The target was a nitrogen regulatory protein of the P-II family from Oscillospiraceae.

Target sequence: MNLNELTVNDSYKLIITIVKKGTASKVVGATKKAGAKGGTILLGRGTAAKNVYLEILGINYDVEKEVILTFVKHEMAEEILQVIVAEAQLNKPGKGISFIVNISKLAGIFHLLKTH

Starting minibinder: SKLEYEFKFDKPIEELTVRTTPDGELEIRVKADGKELVLDIPKDLQGLSRPDLVAVIGAVVALVTGSKVEFRVKEN

A model of the two together, with the target as the first chain:
Amino acid sequence: MNLNELTVNDSYKLIITIVKKGTASKVVGATKKAGAKGGTILLGRGTAAKNVYLEILGINYDVEKEVILTFVKHEMAEEILQVIVAEAQLNKPGKGISFIVNISKLAGIFHLLKTH
Amino acid sequence: SKLEYEFKFDKPIEELTVRTTPDGELEIRVKADGKELVLDIPKDLQGLSRPDLVAVIGAVVALVTGSKVEFRVKEN
């Protein structure tokens, strides 16, 4: 039996989403409706004296952004990514970014996986 | 001048490492209080801006530790 191929299909992915402050609750709600686990929202704070230009996003960076961490089963990752892209309008310049990353180790935080 | 990023966590961290693997991926490893998360960010996504990467690292640490986290951007 090749359990390694089955474990890959049962593996979890992490989707990391960076959006403007005030947007994350709407994105999290949409992903939960689509069957994902909830996300963690992190608010960045910076001084008001300086904007950092973000070349990838094409906008002046204000550190008032929210970071969402969404755990999903491997087979759901692309679908949930598209939900995020649609809800946050990430195909438009300056709206944010979302991407799927691999988890090579996960211990002691299994409670984050319990809703699907 | 240069930009500096400061994180404040209200819980202890046993391990936080960020390194480039031989395959060119960015590995983020966080361990605290019997909890651990290791992530591999593909090299084609390592064009993330420095502020965004810093925010990601802070969020991952906050997730693992259950800590409140705050970061600041400073220019020297």
């Amino acid at each position: 039996m090749n359990l390694n191929e089955l474990t890959v299909n049962d593996s979890y992915k992490l989707i990391i989403t960076i959006v403007k402050k005030g947007t994350a609750s709407k994105v999290v709600g949409a992903t939960k409706k689509a069957g994902a686990k909830g996300g963690t929202i992190l608010l960045g704070r910076g001084t008001a004296a300086k904007n950092v230009y973000l070349e990838i996003l094409g906008i002046n960076y204000d550190v008032e952004k929210e970071v969402i961490l969404t755990f999903v089963k491997h087979e759901m990752a692309e679908e949930i990514l598209q939900v995020i892209v649609a809800e946050a309008q990430l195909n438009k310049p300056g709206k944010g970014i979302s991407f799927i990353v691999n988890i090579s180790k996960l211990a002691g935080i299994f409670h984050l996986l319990k809703t699907h | 001048s240069k930009l500096e990023y400061e994180f404040k966590f209200d819980k202890p961290i046993e391990e936080l490492t960020v390194r480039t693997t031989p395959d060119g991926e960015l590995e983020i490893r966080v361990k605290a209080d019997g909890k651990e998360l290791v992530l591999d960010i593909p090299k084609d996504l390592q064009g993330l801006s420095r502020p965004d990467l810093v925010a990601v690292i802070g969020a991952v640490v906050a997730l693992v530790t259950g800590s409140k986290v705050e970061f600041r951007v400073k220019e020297n």

All structures and binding effects described here were predicted by computation, and none was measured.

## Variant 1

The binder received aspartate in place of Pro51, leucine in place of Ala55 and alanine in place of Val56, all in its helix. Pro51 had no steady contact, Ala55 grazed target Val67, and Val56 lay against target Ile16 and Ile18.

This variant came out far ahead in the prediction and was carried forward. Leu55 packed against target Lys65 and Val67, while Ala56 kept only Ile16. Shifting bulk from position 56 to 55 may have seated the helix better.

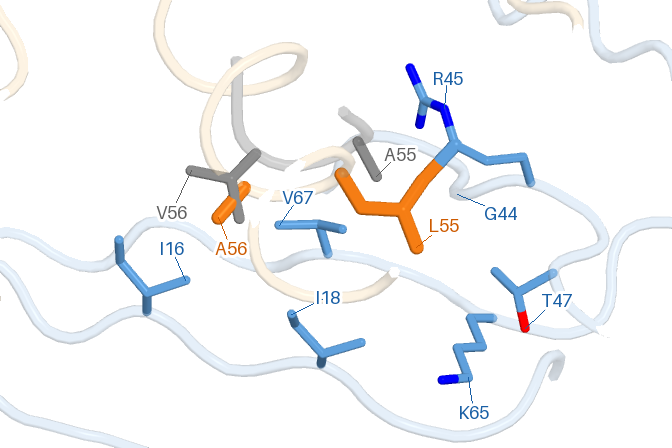
Leucine in place of Ala55 and alanine in place of Val56 (old gray, new orange), with target Ile16, Lys65 and Val67 (blue). Throughout, dashed lines are the polar contacts of just the one model drawn; the text follows the consensus of the predictions, so the two can differ.

## Variant 2

Next came leucine in place of Glu15, arginine in place of Lys35 and serine in place of Ala62. Lys35, on strand 4, touched target Gly108 and Ile109; the others made little or no contact.

The modelled interaction was essentially unchanged, and the mutations were dropped. Arg35 added target Phe110 without evident net benefit.

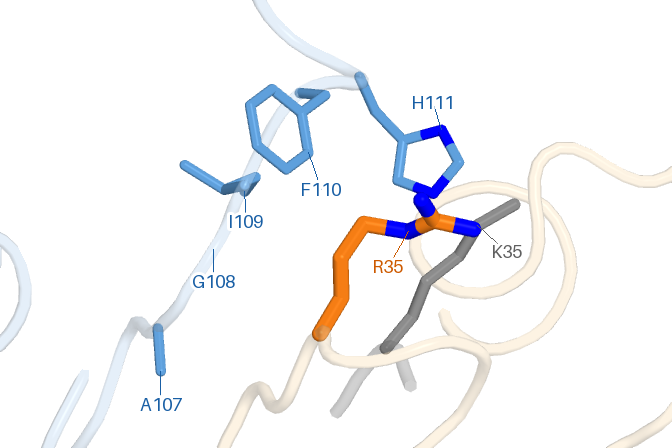
Arginine in place of Lys35, beside target Gly108, Ile109 and Phe110.

## Variant 3

This variant put leucine in place of Lys35, tyrosine in place of both Leu39 and Ile41, and phenylalanine in place of noncontacting Arg72. On strand 4, Leu39 and Ile41 together covered target Leu14, Phe99, Val101 and Ile103.

The calculation strongly disfavored it and found no reliable binding arrangement. Two bulky tyrosines may have overfilled that hydrophobic patch.

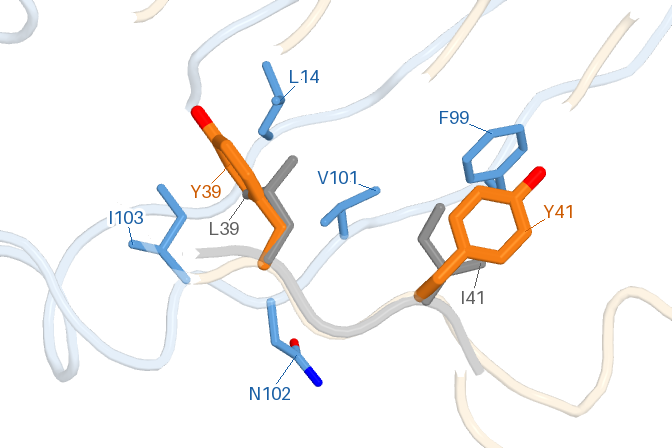
Tyrosines in place of Leu39 and Ile41, with target Leu14, Phe99 and Val101.

## Variant 4

The mutations were threonine in place of Val38, glutamate in place of Asp52 and alanine in place of Leu55. Val38 shared backbone hydrogen bonds with target Ser104 and Lys105, Asp52 formed a salt bridge with target Lys65, and Leu55 covered target Lys65 and Val67.

It was a far poorer predicted binder and could not be placed confidently. Removing the leucine's packing plausibly contributed, though either other change could have mattered.

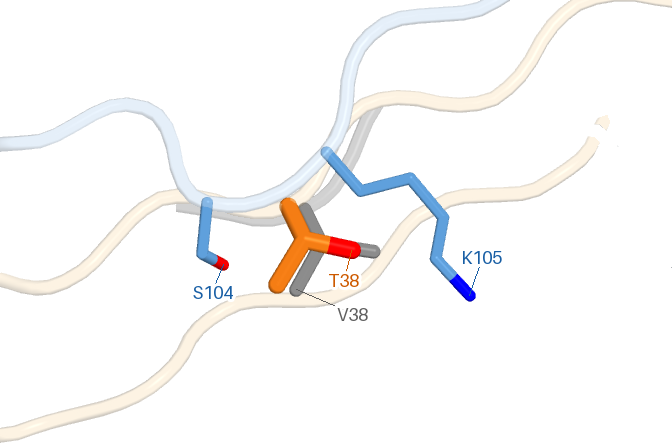
Threonine in place of Val38, with target Ser104 and Lys105.

## Variant 5

Glutamine went in place of Leu37, valine in place of Glu70 and tyrosine in place of the binder's Phe71. Leu37 touched target Leu106, Glu70 had no steady partner, and Phe71 brushed target Arg45 and Gly46.

The variant fell far behind in the prediction, with no dependable complex. Making position 37 polar was one possible cause.

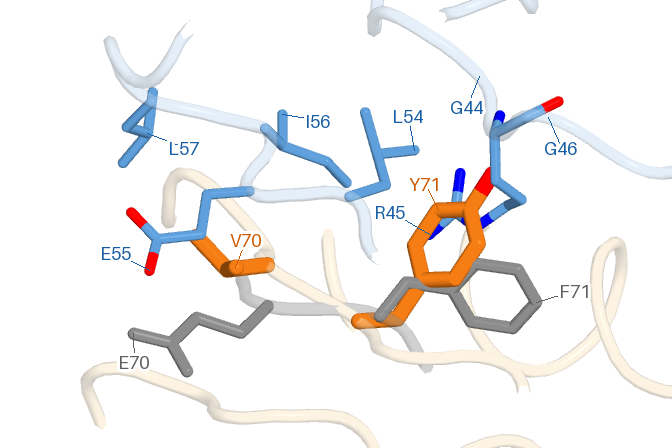
Tyrosine in place of Phe71 and valine in place of Glu70, overlaid on the earlier pose near target Arg45, Gly46 and Leu57.

## Variant 6

Here the binder had glutamine in place of both Asp51 and Phe71, tryptophan in place of Ala56 and isoleucine in place of Val69. Only Ala56 had been firmly engaged, against target Ile16.

The modelled interaction got weaker. Trp56 reached target Ile16, Ile18 and Phe99, and the other new residues also found partners, but the binder shifted and lost Asp40's hydrogen bond to target Ser104. The large indole may have displaced it.

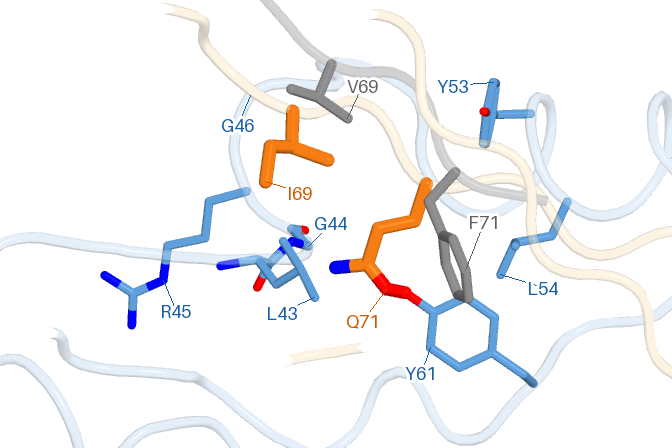
Glutamine in place of Phe71 and isoleucine in place of Val69, near target Leu43 and Gly44.

## Variant 7

Glutamate was tried in place of Leu39, glycine in place of Asp40 and lysine in place of the loosely contacting Phe71. Leu39 sat on target Leu14, Val101 and Ile103, while Asp40 hydrogen-bonded to target Asn102 and Ser104.

This was far inferior by the score, and its placement was uncertain. A charge on a hydrophobic patch and a flexible glycine in the pairing strand were both likely liabilities.

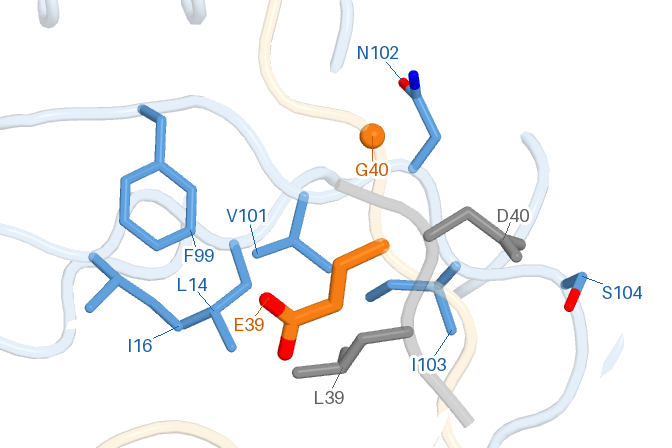
Glutamate in place of Leu39 and glycine in place of Asp40, with target Val101, Asn102 and Ser104.

## Variant 8

The binder took aspartate in place of Arg29, leucine in place of Ala56 and phenylalanine in place of Val60. Arg29 lay near the like-charged target Lys105; Ala56 and Val60 touched target Ile16 and Leu69, respectively.

It came out far behind in the prediction. Both enlarged helix residues met target Ile16, and packing by binder Leu39, Ile41 and Ala59 was partly lost. Crowding probably outweighed any relief of charge repulsion.

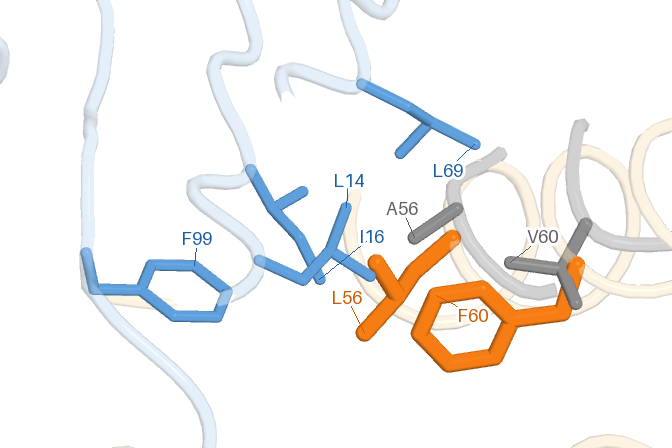
Phenylalanine in place of Val60 and leucine in place of Ala56, around target Ile16 and Leu69.

## Variant 9

This set comprised isoleucine in place of Arg29, glutamine in place of the strand-pairing Val38 and asparagine in place of Leu63. From the helix, Leu63 contacted target Thr40, Leu69, Phe71 and Leu112.

The modelled interaction became much weaker. Gln38 added hydrogen bonds to target Ser104, but Asn63 lost target Thr40 and Phe71. An amide probably suited that largely nonpolar site poorly.

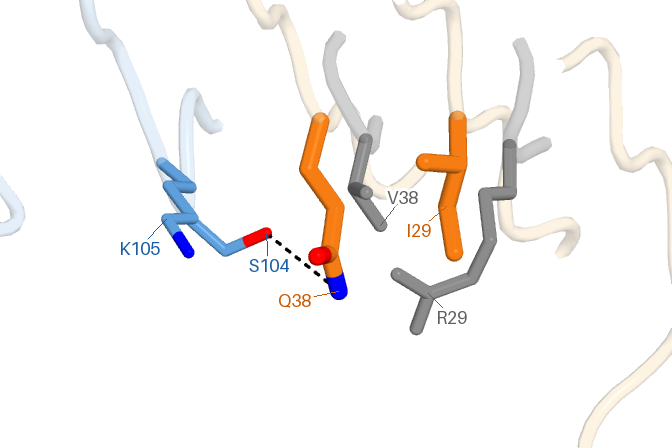
Glutamine in place of Val38 and isoleucine in place of Arg29, with target Ser104 and Lys105.

## Variant 10

Arginine went in place of Leu55, leucine in place of Ala62, tyrosine in place of Glu70 and asparagine in place of Glu75. Leu55 rested on target Lys65 and Val67, and Glu75, in a loop, formed a salt bridge with target Lys50.

The combination was heavily disfavored by the calculation. Arg55 brought positive charge beside target Lys65 and the Lys50 bridge disappeared, suggesting an electrostatic penalty.

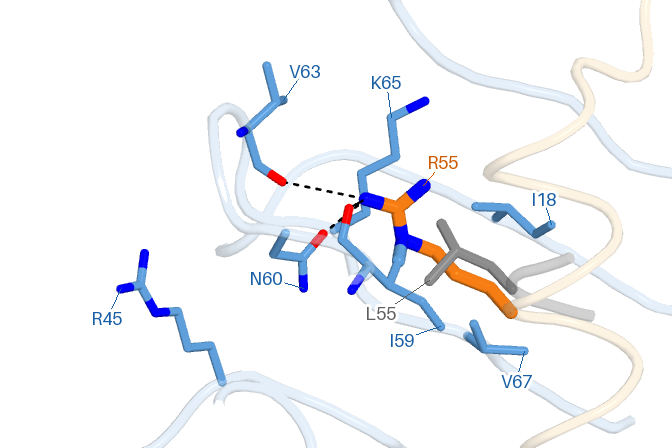
Arginine in place of Leu55, near target Lys65 and Val67.

## Variant 11

The mutations were arginine in place of Lys35, valine in place of Leu45 and glycine in place of Val54. Lys35 touched target Gly108 and Ile109, loop residue Leu45 touched target Phe99, and Val54 had no steady contact.

This better predicted binder became the best design so far. Arg35 kept Ile109, Val45 kept Phe99, and a shift brought binder Leu55 onto target Ile18. That repacking may explain the gain, since Arg35 had brought no net advantage in variant 2.

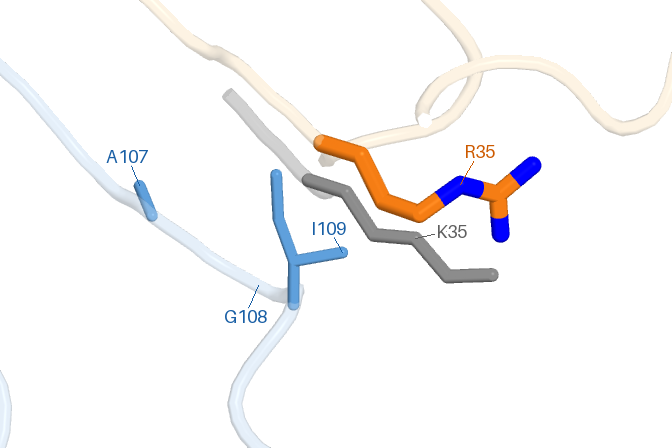
Arginine in place of Lys35, with target Ala107, Gly108 and Ile109.

## Variant 12

Next were glutamate in place of Arg35, alanine in place of Glu36 and isoleucine in place of Val45. The old side chains met target Ile109, Lys105 (through a salt bridge) and Phe99, respectively.

The prediction was about level, so nothing was kept. Ala36 lost the bridge but retained its backbone bond to target Ala107, and Glu35 hydrogen-bonded to target His111. Gains and losses may have cancelled.

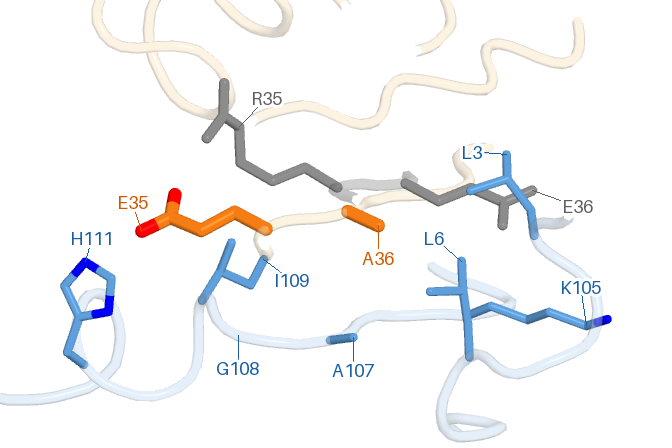
Alanine in place of Glu36 and glutamate in place of Arg35, with target Lys105, Ala107 and His111.

## Variant 13

Tyrosine was put in place of Asp51, phenylalanine in place of Leu63 and threonine in place of Lys74. Only Leu63 had substantial contacts, with target Leu69, Phe71 and Leu112.

By the score it roughly tied the best design so far, which stayed. Phe63 kept those partners and added target Thr40, suggesting room for a ring. Tyr51's new hydrogen bonds to the target backbone brought no overall gain.

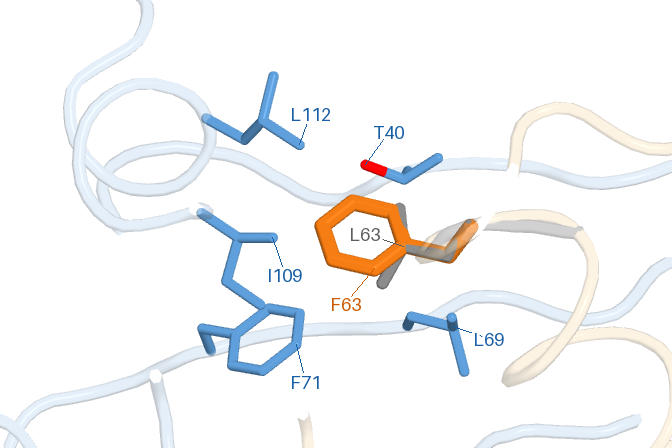
Phenylalanine in place of Leu63, with the old binder overlaid on the new pose, near target Thr40, Leu69, Phe71 and Leu112.

## Variant 14

This variant carried leucine in place of noncontacting Lys8, phenylalanine in place of Leu48 and isoleucine in place of Leu63. Loop residue Leu48 lay on target Ile97 and Phe99, and Leu63 on target Leu69, Phe71 and Leu112.

It was a much poorer predicted binder. Phe48 retained only Phe99, and Ile63 only Leu69, so shape apparently mattered as well as hydrophobicity.

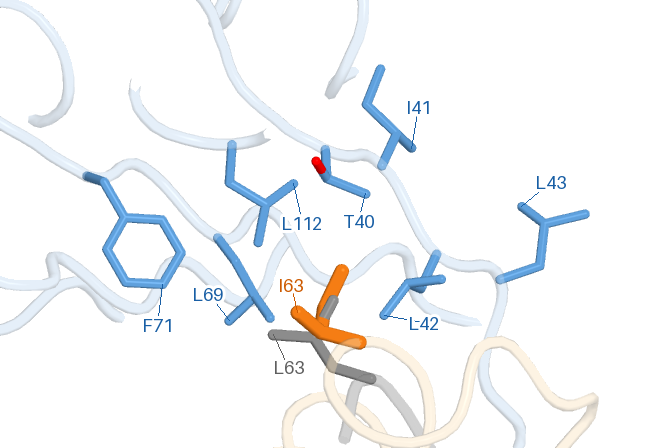
Isoleucine in place of Leu63, with target Leu69, Phe71 and Leu112.

## Variant 15

The binder received phenylalanine in place of Leu16, histidine in place of Asp40, proline in place of Gln46 and threonine in place of Ser49. Asp40 hydrogen-bonded to target Asn102 and Ser104; the rest made little or no contact.

The modelled interaction got stronger, and all four were carried forward. His40 preserved those bonds, binder Leu37 reached target Phe71, and binder Leu39 left target Leu14 and Ile103. The contacts did not clearly explain the gain, although proline may have stiffened its loop.

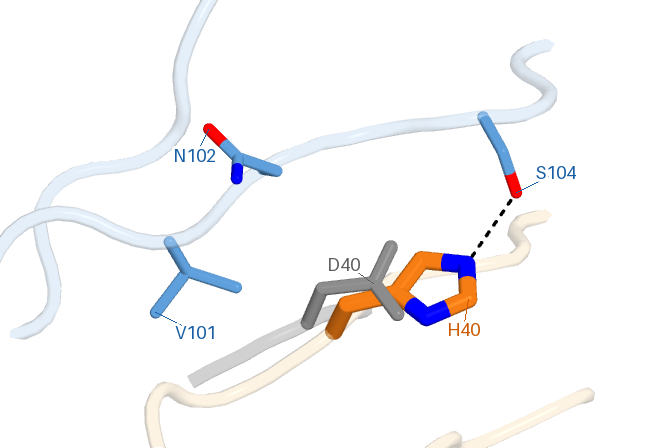
Histidine in place of Asp40, beside target Asn102 and Ser104.

## Variant 16

Phenylalanine went in place of Leu37, proline in place of Ile41 and methionine in place of Val45. Leu37 touched target Phe71, Ile41 target Phe99 and Val101, and Val45 target Phe99.

The result was far inferior by the score. Phe37 added target Leu106 and Ile109, but Pro41 merely grazed Val101. Proline, which lacks a backbone NH, probably also distorted strand 4.

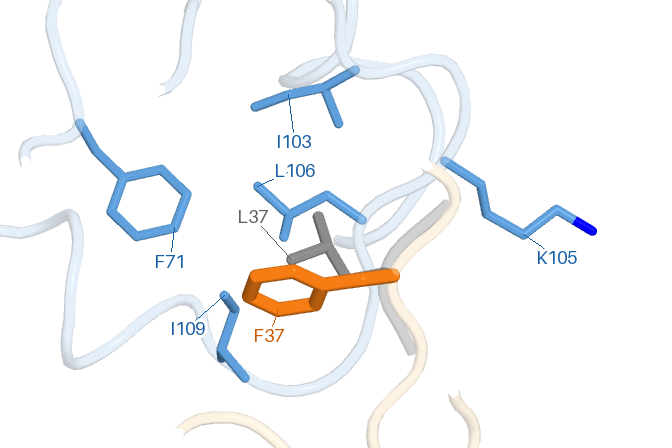
Phenylalanine in place of Leu37, among target Phe71, Leu106 and Ile109.

## Variant 17

The changes were threonine in place of Leu39, asparagine in place of Gly47 and leucine in place of Ala56. Leu39 contacted target Val101, Gly47 brushed target Ile97, and Ala56 met target Ile16.

The calculation disfavored this variant. Those contacts persisted, but the binder shifted and its Leu48 lost target Ile97 and Phe99. Bulk at position 56 was again a suspect.

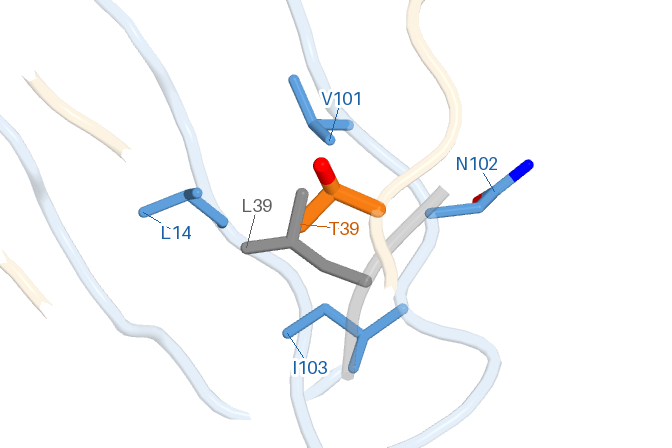
Threonine in place of Leu39, near target Val101 and Ile103.

## Variant 18

Methionine was tried in place of Leu39, serine in place of noncontacting Asp51 and leucine in place of Ala59. Leu39 touched target Val101, and helix residue Ala59 sat against target Leu42, Val67 and Leu69.

It came out behind in the prediction. Leu59 traded target Leu69 for Leu54, and binder Leu55 lost target Ile18 and Lys65, as though the larger side chain had nudged the helix aside.

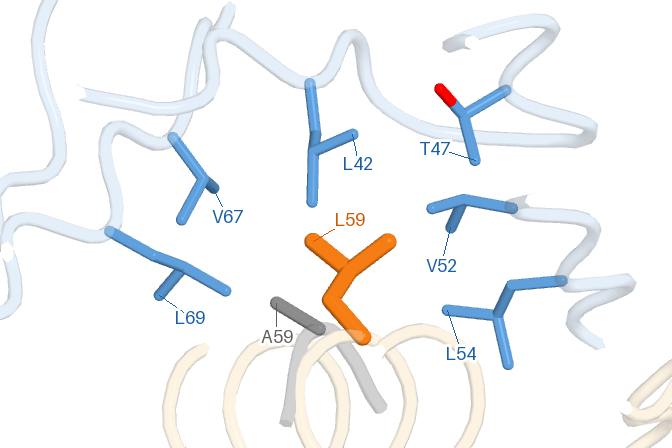
Leucine in place of Ala59, with target Leu42, Leu54, Val67 and Leu69.

## The resulting design

Variant 15 was the overall best, combining the mutations of variants 1, 11 and 15 into a far better predicted binder than the start.

Final sequence: SKLEYEFKFDKPIEEFTVRTTPDGELEIRVKADGRELVLHIPKDVPGLTRDDLGLAIGAVVALVTGSKVEFRVKEN

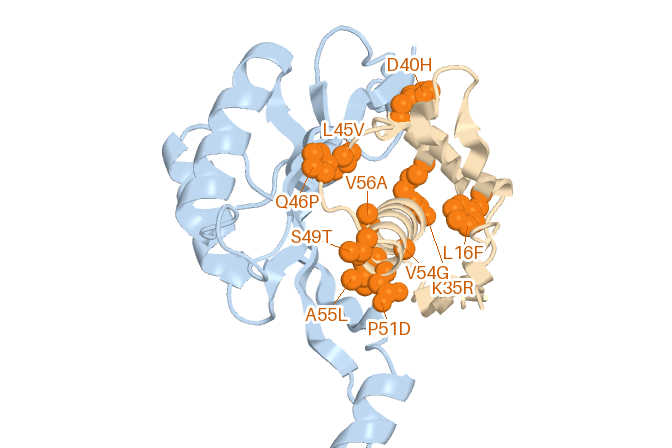
The final complex, with the target pale blue, the binder pale orange and side chains differing from the start as orange spheres.

Because mutations always came in groups, preferences at single positions are inferences. The predictions favored a binder strand whose backbone at positions 36, 38 and 40 paired with the target between Asn102 and Ala107. Nonpolar Leu37, Leu39 and Ile41 covered target Phe71, Val101 and Phe99, with the loop's Val45 and Leu48 also on Phe99.

On the binder helix, they favored Asp52 and Leu55 beside target Lys65, small residues at 56, 59 and 60 against target Ile16, Leu42 and Leu69, and leucine at 63, where phenylalanine also seemed tolerated. They argued against extra bulk at those small positions, polar residues at 37, 39 or 63, positive charge at 55, and glycine or proline in the pairing strand.